Biochemist: The site on this target, an HPr-rel-A system PqqD family protein from Burkholderiales, is a set of strands where aromatic and aliphatic side chains lie among charged ones. How does a minibinder cover the greasy parts without leaving polar groups stranded?

The target sequence is: MQYAFNSSRFALRGWIGHGGVVYDDADSALYEVSESAFQLLSLLKDRVNHSPDQSGQTTAQTAAHLAGLLIGETPEDTDIALVSSVLDDLRTMGVVTCRSA

The 94-residue starting binder is: SSLAKPISLLKQLNDAIEAVENGEEMEIDIPIEELEEIIEDEELKEQVSSYAHIVNYQKEAQEKGNPIKNALTFLKKLRSLIKGLIDKLEEELQ

Backbone model:
Amino acid sequence: MQYAFNSSRFALRGWIGHGGVVYDDADSALYEVSESAFQLLSLLKDRVNHSPDQSGQTTAQTAAHLAGLLIGETPEDTDIALVSSVLDDLRTMGVVTCRSA
Amino acid sequence: SSLAKPISLLKQLNDAIEAVENGEEMEIDIPIEELEEIIEDEELKEQVSSYAHIVNYQKEAQEKGNPIKNALTFLKKLRSLIKGLIDKLEEELQ
């Protein structure tokens, strides 16, 4: 399972040390995201900076890879499970998209 | 005193909430750094700062002609936190 930030509909806004929000351009509404969700979305958004495509496509990432990036070391199974849970919640909101590897 | 800024902010929040409820533009300016200086509880400081940033962002969006449809939610959350801050500061003064 690989995840990407849905940048065609959502914009991420955050403040160092204070988490952030996603702006839903379709609804003109803000939604809070947990600190964990904000960090994951920031990692996914940074990967978009390496893609010149303006369609909102991002480099897809696995939960294991994102967990490793988040903690700066090899993640344990419990870390991966937590990251997967947060990403699935974001997928339910439409903030991230996913595809099978 | 340490209460002057939170009480002034509470008045601004009440006025902003009323404006938004009436379909009017909110008028608010949150001095986040000054608020952080008077909050000793790190958890409360983080919550106040987080919602203050959100409210300032809503004001920016409004100024750009893109008012946030659910702005009232975040104004009320910050108001609740500021009321709690005032209660804590009043307890400390006794």

Structural biologist: It starts by laying helix 3 across the target's Trp15, His18, Val21 and Leu30. The next loop runs along target residues Ser28 to Leu30, and helix 4 reaches the target's Glu32. All these structures are computed, so every effect on binding is a prediction rather than a measurement. Each design is compared with the reference, meaning the best so far.

Biochemist: Should F74W go into affinity maturation?

Structural biologist: It's optional; predicted binding seems unaffected. The binder's Phe74, on helix 4, rests against the target's Leu30 and Glu32. Tryptophan keeps both and also reaches the target's Tyr31, but the larger ring brings no evident benefit, so Phe74 stays.

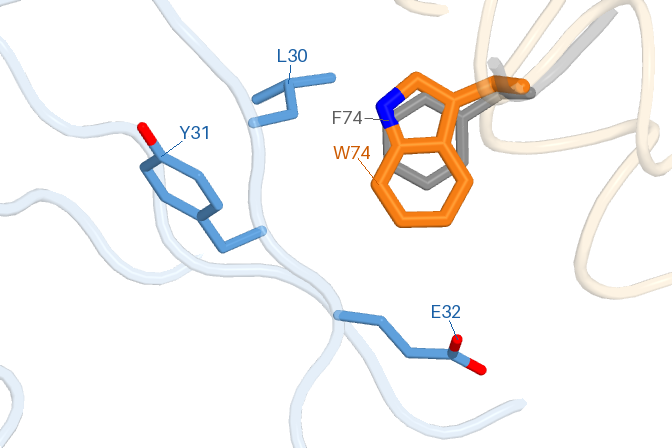
F74W, with the old side chain in gray, the new one in orange, and target Leu30, Tyr31 and Glu32 in blue. The close-ups each come from a single predicted structure, whose polar contacts are dashed; the discussion ignores those that don't recur across predictions.

Biochemist: What's the likely effect of E46S?

Structural biologist: Likely no real change in predicted binding. Glu46, on binder helix 3, hydrogen-bonds to the target's His18, whereas serine only grazes it and neighboring Gly17. That bond appears dispensable, perhaps because water is an equally good partner. The reference is unchanged.

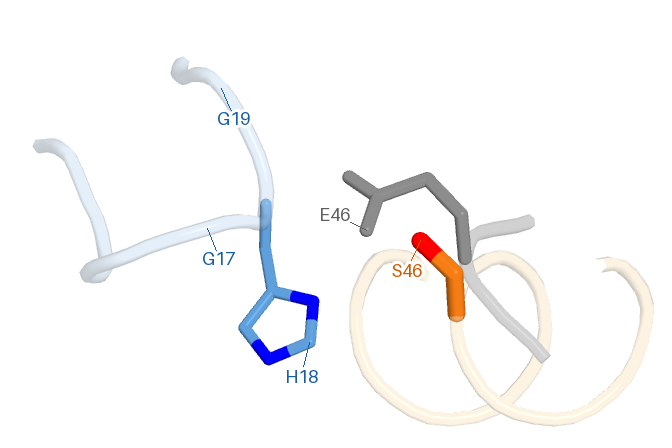
E46S beside target Gly17, His18 and Gly19.

Biochemist: What would you expect I68L to do to binding, if anything?

Structural biologist: I'd expect it to weaken binding greatly. Ile68, in the binder's loop, nestles among the target's Tyr23, Ala29 and Leu30, and with leucine the binder cannot be placed reliably. The two side chains are similarly greasy but branch at different carbons, which suggests that shape matters here.

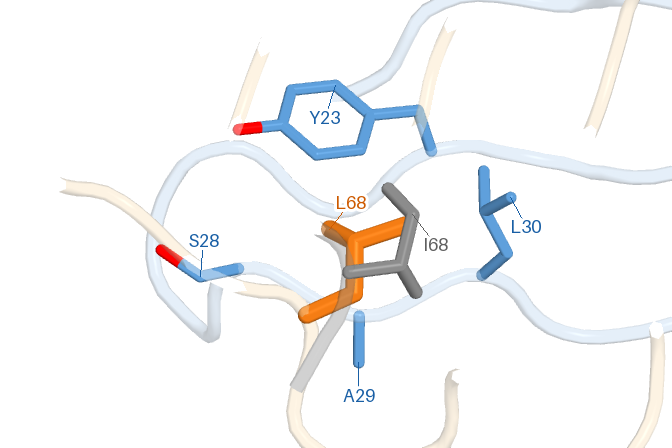
I68L with target Tyr23, Ser28, Ala29 and Leu30.

Biochemist: How does Y51R look for binding?

Structural biologist: Poor; modeled binding deteriorates sharply. Tyr51, on binder helix 3, lies against the target's Glu32 and hydrogen-bonds to it. Arginine might seem a natural partner for glutamate, yet no dependable complex emerges. A flexible, charged chain may be unable to replace the ring's packing.

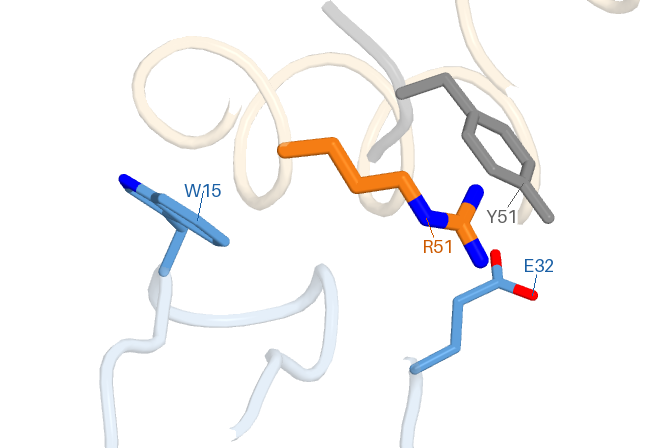
Y51R laid onto the reference pose, near target Trp15 and Glu32.

Biochemist: Describe the change in predicted affinity from I54T.

Structural biologist: Predicted affinity falls steeply. Ile54, on binder helix 3, sits against the target's Trp15 and Val21, and with threonine the docking becomes uncertain. Threonine keeps the branching but is smaller and carries a hydroxyl, probably a bad match for this nonpolar patch.

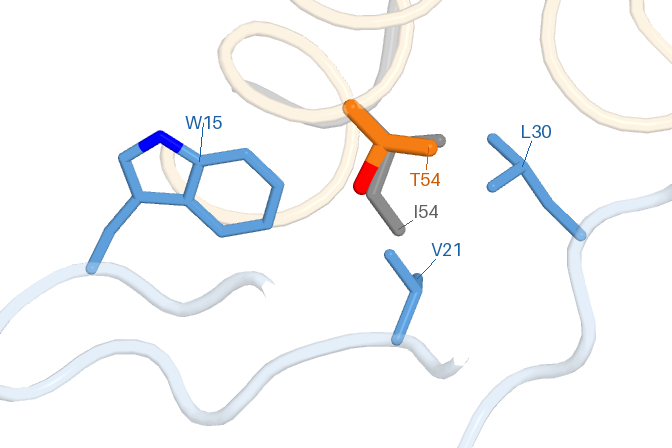
I54T laid onto the reference pose, with target Trp15, Val21 and Leu30.

Biochemist: Does Q58F/I68L leave affinity intact?

Structural biologist: No, predicted affinity drops a long way. The binder's Gln58, on helix 3, and Ile68 both touch the target's Leu30, and the variant has no trustworthy placement. Since I68L does comparable harm alone, this says little about phenylalanine, except that it offers no rescue.

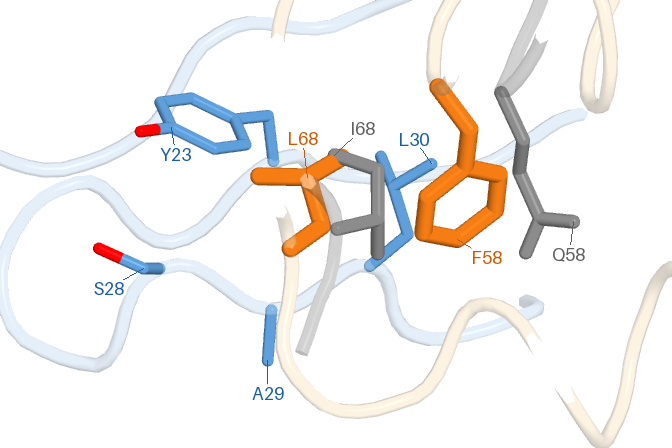
Q58F/I68L with target Tyr23, Ser28, Ala29 and Leu30.

Biochemist: Should E46Y/K77N be carried forward?

Structural biologist: No; it seems to undermine predicted binding severely, leaving the pose unresolved. The pair replaces Glu46, beside the target's His18, and removes the salt bridge from Lys77 on binder helix 4 to the target's Glu32. The lost charge, the bulky tyrosine or both could be responsible.

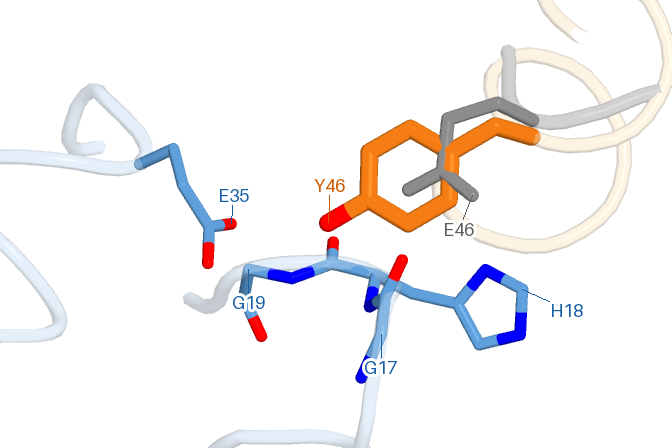
E46Y laid onto the reference pose, near target Gly17, His18, Gly19 and Glu35.

Biochemist: What's the likely effect of A61M?

Structural biologist: Likely a large gain in predicted binding. Ala61, on binder helix 3, makes no lasting contact, while methionine reaches the target's Tyr23. The binder's Tyr57 also picks up the target's Val21. A long, pliable, sulfur-containing side chain suits an aromatic ring, and it plausibly covers surface that alanine leaves bare. This design becomes the reference.

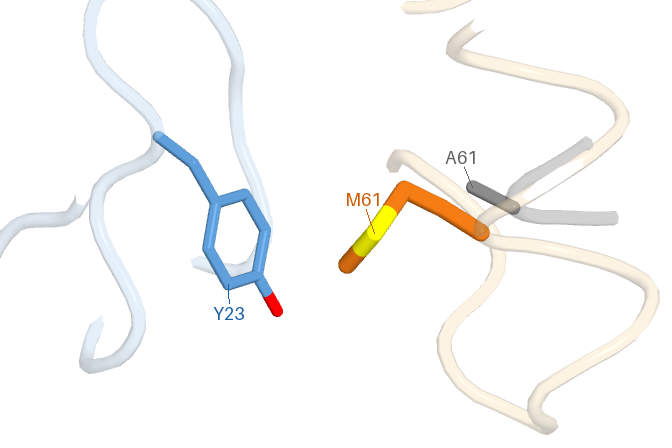
A61M beside target Tyr23.

Biochemist: What would you expect from E46N/S50L?

Structural biologist: Probably stronger binding, by the prediction. In the current reference, both of these helix 3 residues merely brush the target's His18. Asn46 still does, but Leu50 settles against the target's Trp15 and His18. Contact with His18 also passes from the binder's His53 to its Ser49, and Tyr57 lets go of the target's Val21. Leucine covering the rings is an appealing explanation, though neither edit appears alone. Both enter the reference.

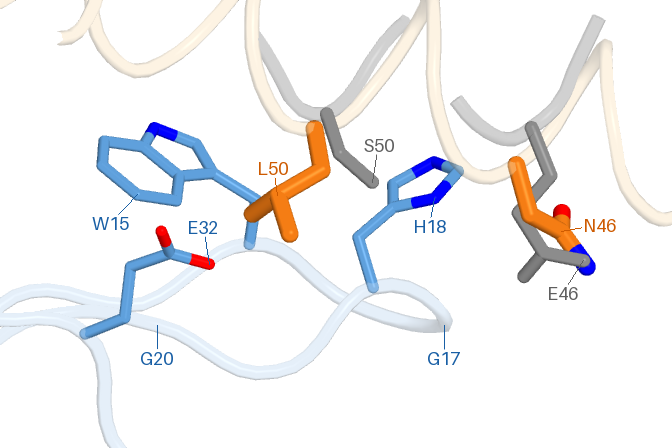
E46N/S50L with target Trp15, Gly17, His18, Gly20 and Glu32.

Biochemist: How does L50S/N70D look?

Structural biologist: Poor; predicted binding is far weaker, and the binder sits differently. In the reference, the loop's Asn70 touches the target's Ala29 and hydrogen-bonds to the backbone of Leu30. Asp70 instead hydrogen-bonds to the target's Ser36 and touches its Leu82. Ser50 gives up leucine's packing and just skims the target's Ile16. Lost nonpolar bulk and the swap of an amide for a charge could each contribute.

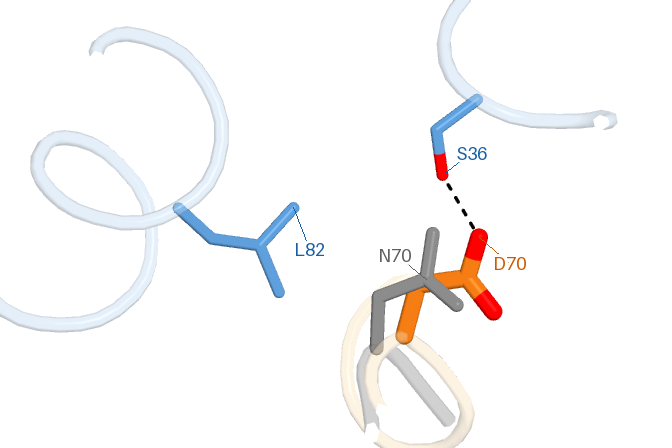
N70D with the old binder laid onto the new pose, near target Ser36 and Leu82.

Biochemist: Describe what E36W/F74R does to predicted affinity.

Structural biologist: Predicted affinity holds steady. On binder helix 2, Trp36 leans on the target's His18, which Glu36 hardly reaches. Arg74 keeps phenylalanine's contacts with the target's Leu30 and Glu32 and adds a hydrogen bond to the Leu30 backbone, while Tyr57 regains the target's Val21. The contacts don't explain why nothing improves. Neither edit is kept.

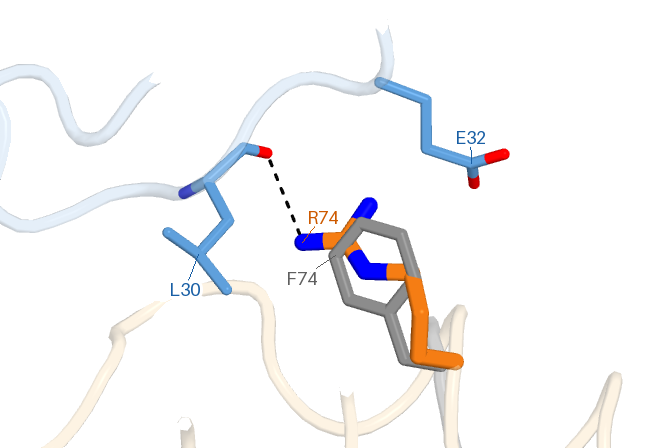
F74R beside target Leu30 and Glu32.

Biochemist: Does Y57N leave affinity intact?

Structural biologist: No, computed affinity drops heavily. Tyr57, on binder helix 3, spans the target's Arg13, Trp15 and Leu30, and with asparagine there is no convincing bound arrangement. A small polar amide presumably cannot bridge those side chains as a broad ring does.

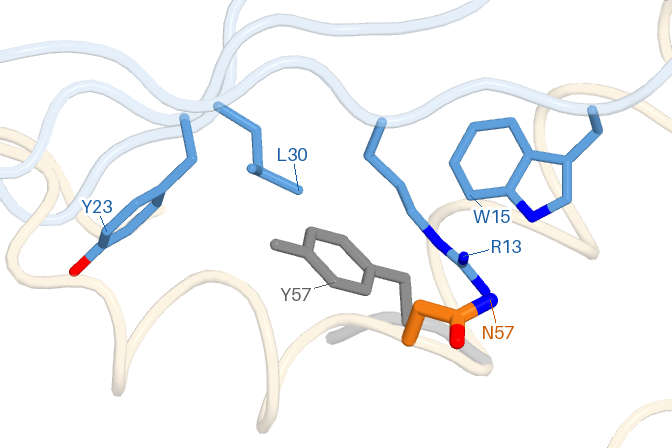
Y57N laid onto the reference pose, with target Arg13, Trp15, Tyr23 and Leu30.

Biochemist: Should I68K go into affinity maturation?

Structural biologist: No; it seems to undermine modeled binding badly. Lysine abandons isoleucine's contacts with the target's Tyr23, Ala29 and Leu30 and scarcely meets Ser28. The binder's Lys69 also stops resting on Ser28, although Tyr57 gains the target's Val21. Taken with I68L, this suggests a need for both nonpolar character and a particular shape.

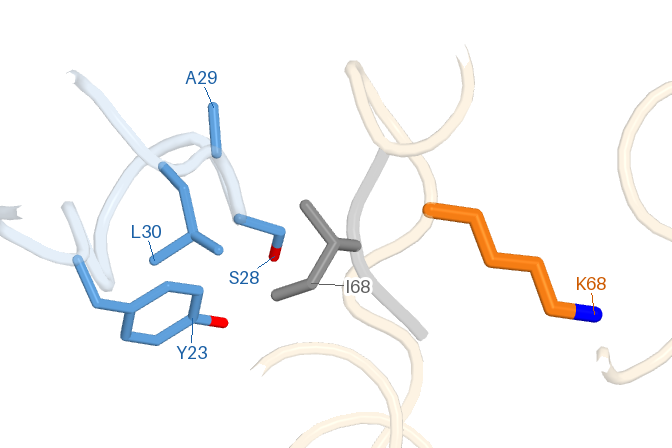
I68K with target Tyr23, Ser28, Ala29 and Leu30.

Biochemist: What's the likely effect of E60D/N70E?

Structural biologist: Likely a large loss in predicted binding, with no reliable pose. Glu60, on binder helix 3, has no persistent target contact, so suspicion falls on Asn70 and its bond to the target's Leu30 backbone. A carboxylate cannot donate a hydrogen bond as an amide can. Still, aspartate is a poor helix former, so E60D may share the blame.

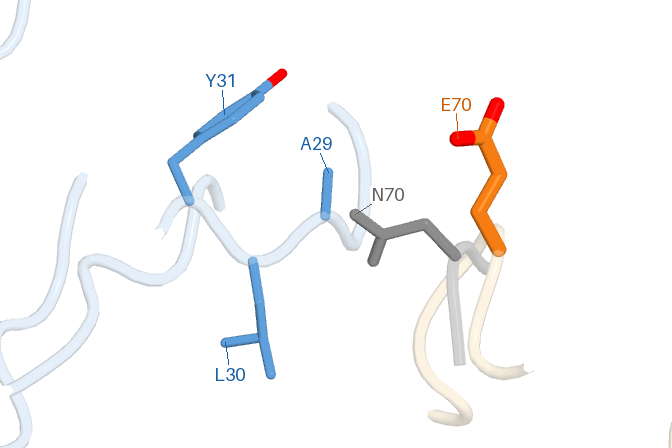
N70E near target Ala29, Leu30 and Tyr31.

Biochemist: What would you expect I54L to do, if anything?

Structural biologist: Probably weaken predicted binding a great deal. Leu54 still meets the target's Val21 but loses Trp15, and the binder's Tyr57 loses that tryptophan too. Threonine preserves the branching and leucine the greasiness, yet both fare badly, so this position seems to need the two properties together.

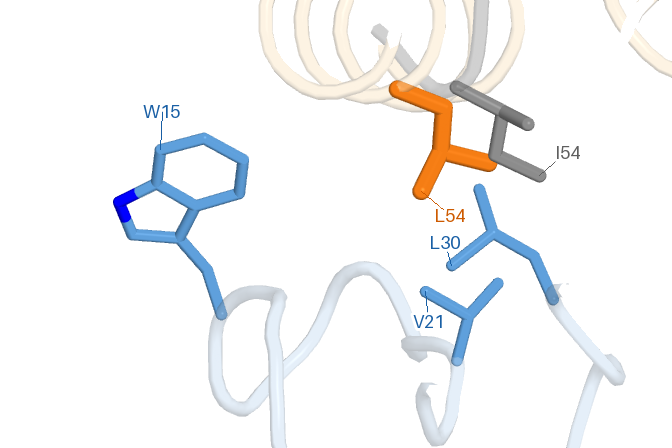
I54L with target Trp15, Val21 and Leu30.

Biochemist: How does N66K look for binding?

Structural biologist: Promising: predicted binding improves. Asn66, in the binder's loop, has no stable partner on the target. Lysine lies along the target's Tyr23 and forms a salt bridge with its Asp25, apparently using both its hydrocarbon stem and its charged tip.

The surroundings adjust as well. The binder's His53 hydrogen-bonds to target Trp15, its Pro67 backbone bonds to target Tyr23, and Tyr57 recovers target Val21. Meanwhile, binder Ser49, Ile68 and Phe74 lose their packing with target His18, Ala29 and Glu32, respectively, so the gain may reflect more than the salt bridge. Lys66 joins the reference.

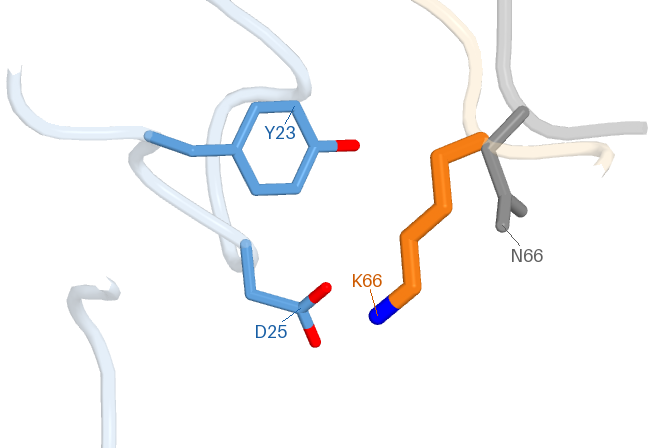
N66K beside target Tyr23 and Asp25.

Biochemist: Describe the change in predicted affinity from N46E/N70G.

Structural biologist: Predicted affinity falls sharply. Binder position 46 stays at the fringe of the target's His18, while Gly70 loses asparagine's hold on the target's Ala29 and Leu30 backbone. The binder's Gln58 and Pro67 also come away from target Leu30 and Ser28, respectively. Glycine is the likelier cause, since it removes the amide and may loosen the loop, but the edits aren't separated. Neither is kept.

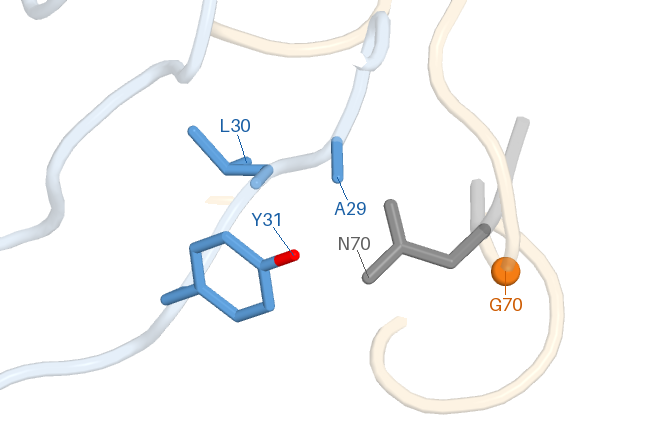
N70G near target Ala29, Leu30 and Tyr31.

Biochemist: Which design ranks highest overall?

Structural biologist: The one carrying E46N/S50L/A61M/N66K. Its predicted binding is far better than the starting design's, and its interface is modeled with confidence.

Its sequence is: SSLAKPISLLKQLNDAIEAVENGEEMEIDIPIEELEEIIEDEELKNQVSLYAHIVNYQKEMQEKGKPIKNALTFLKKLRSLIKGLIDKLEEELQ

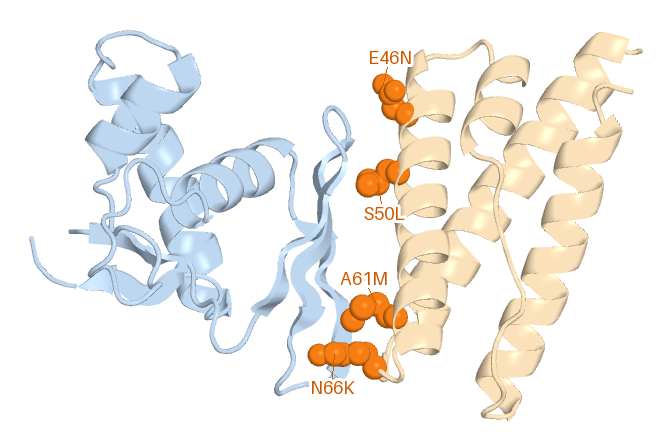
The whole final complex, with the target in pale blue, the binder in pale orange, and side chains that differ from the start as orange spheres.

Biochemist: So what does this target want from a binder?

Structural biologist: The predictions favor closely fitted cover for the target's Trp15, Val21 and Leu30, with isoleucine at binder positions 54 and 68 and a broad ring such as tyrosine at 57. They also favor Tyr51 against the target's Glu32 and, on the evidence of paired edits only, Asn70 bonded to the target's Leu30 backbone.

Around that core, they reward reach: Met61 to the target's Tyr23, Lys66 to its Tyr23 and Asp25, and probably Leu50 to its Trp15 and His18. Binder positions 46 and 74 accept several side chains, though extra contacts at 74 bring no evident gain. What they discourage is putting small polar or charged residues into the core, or assuming that leucine can stand in for isoleucine.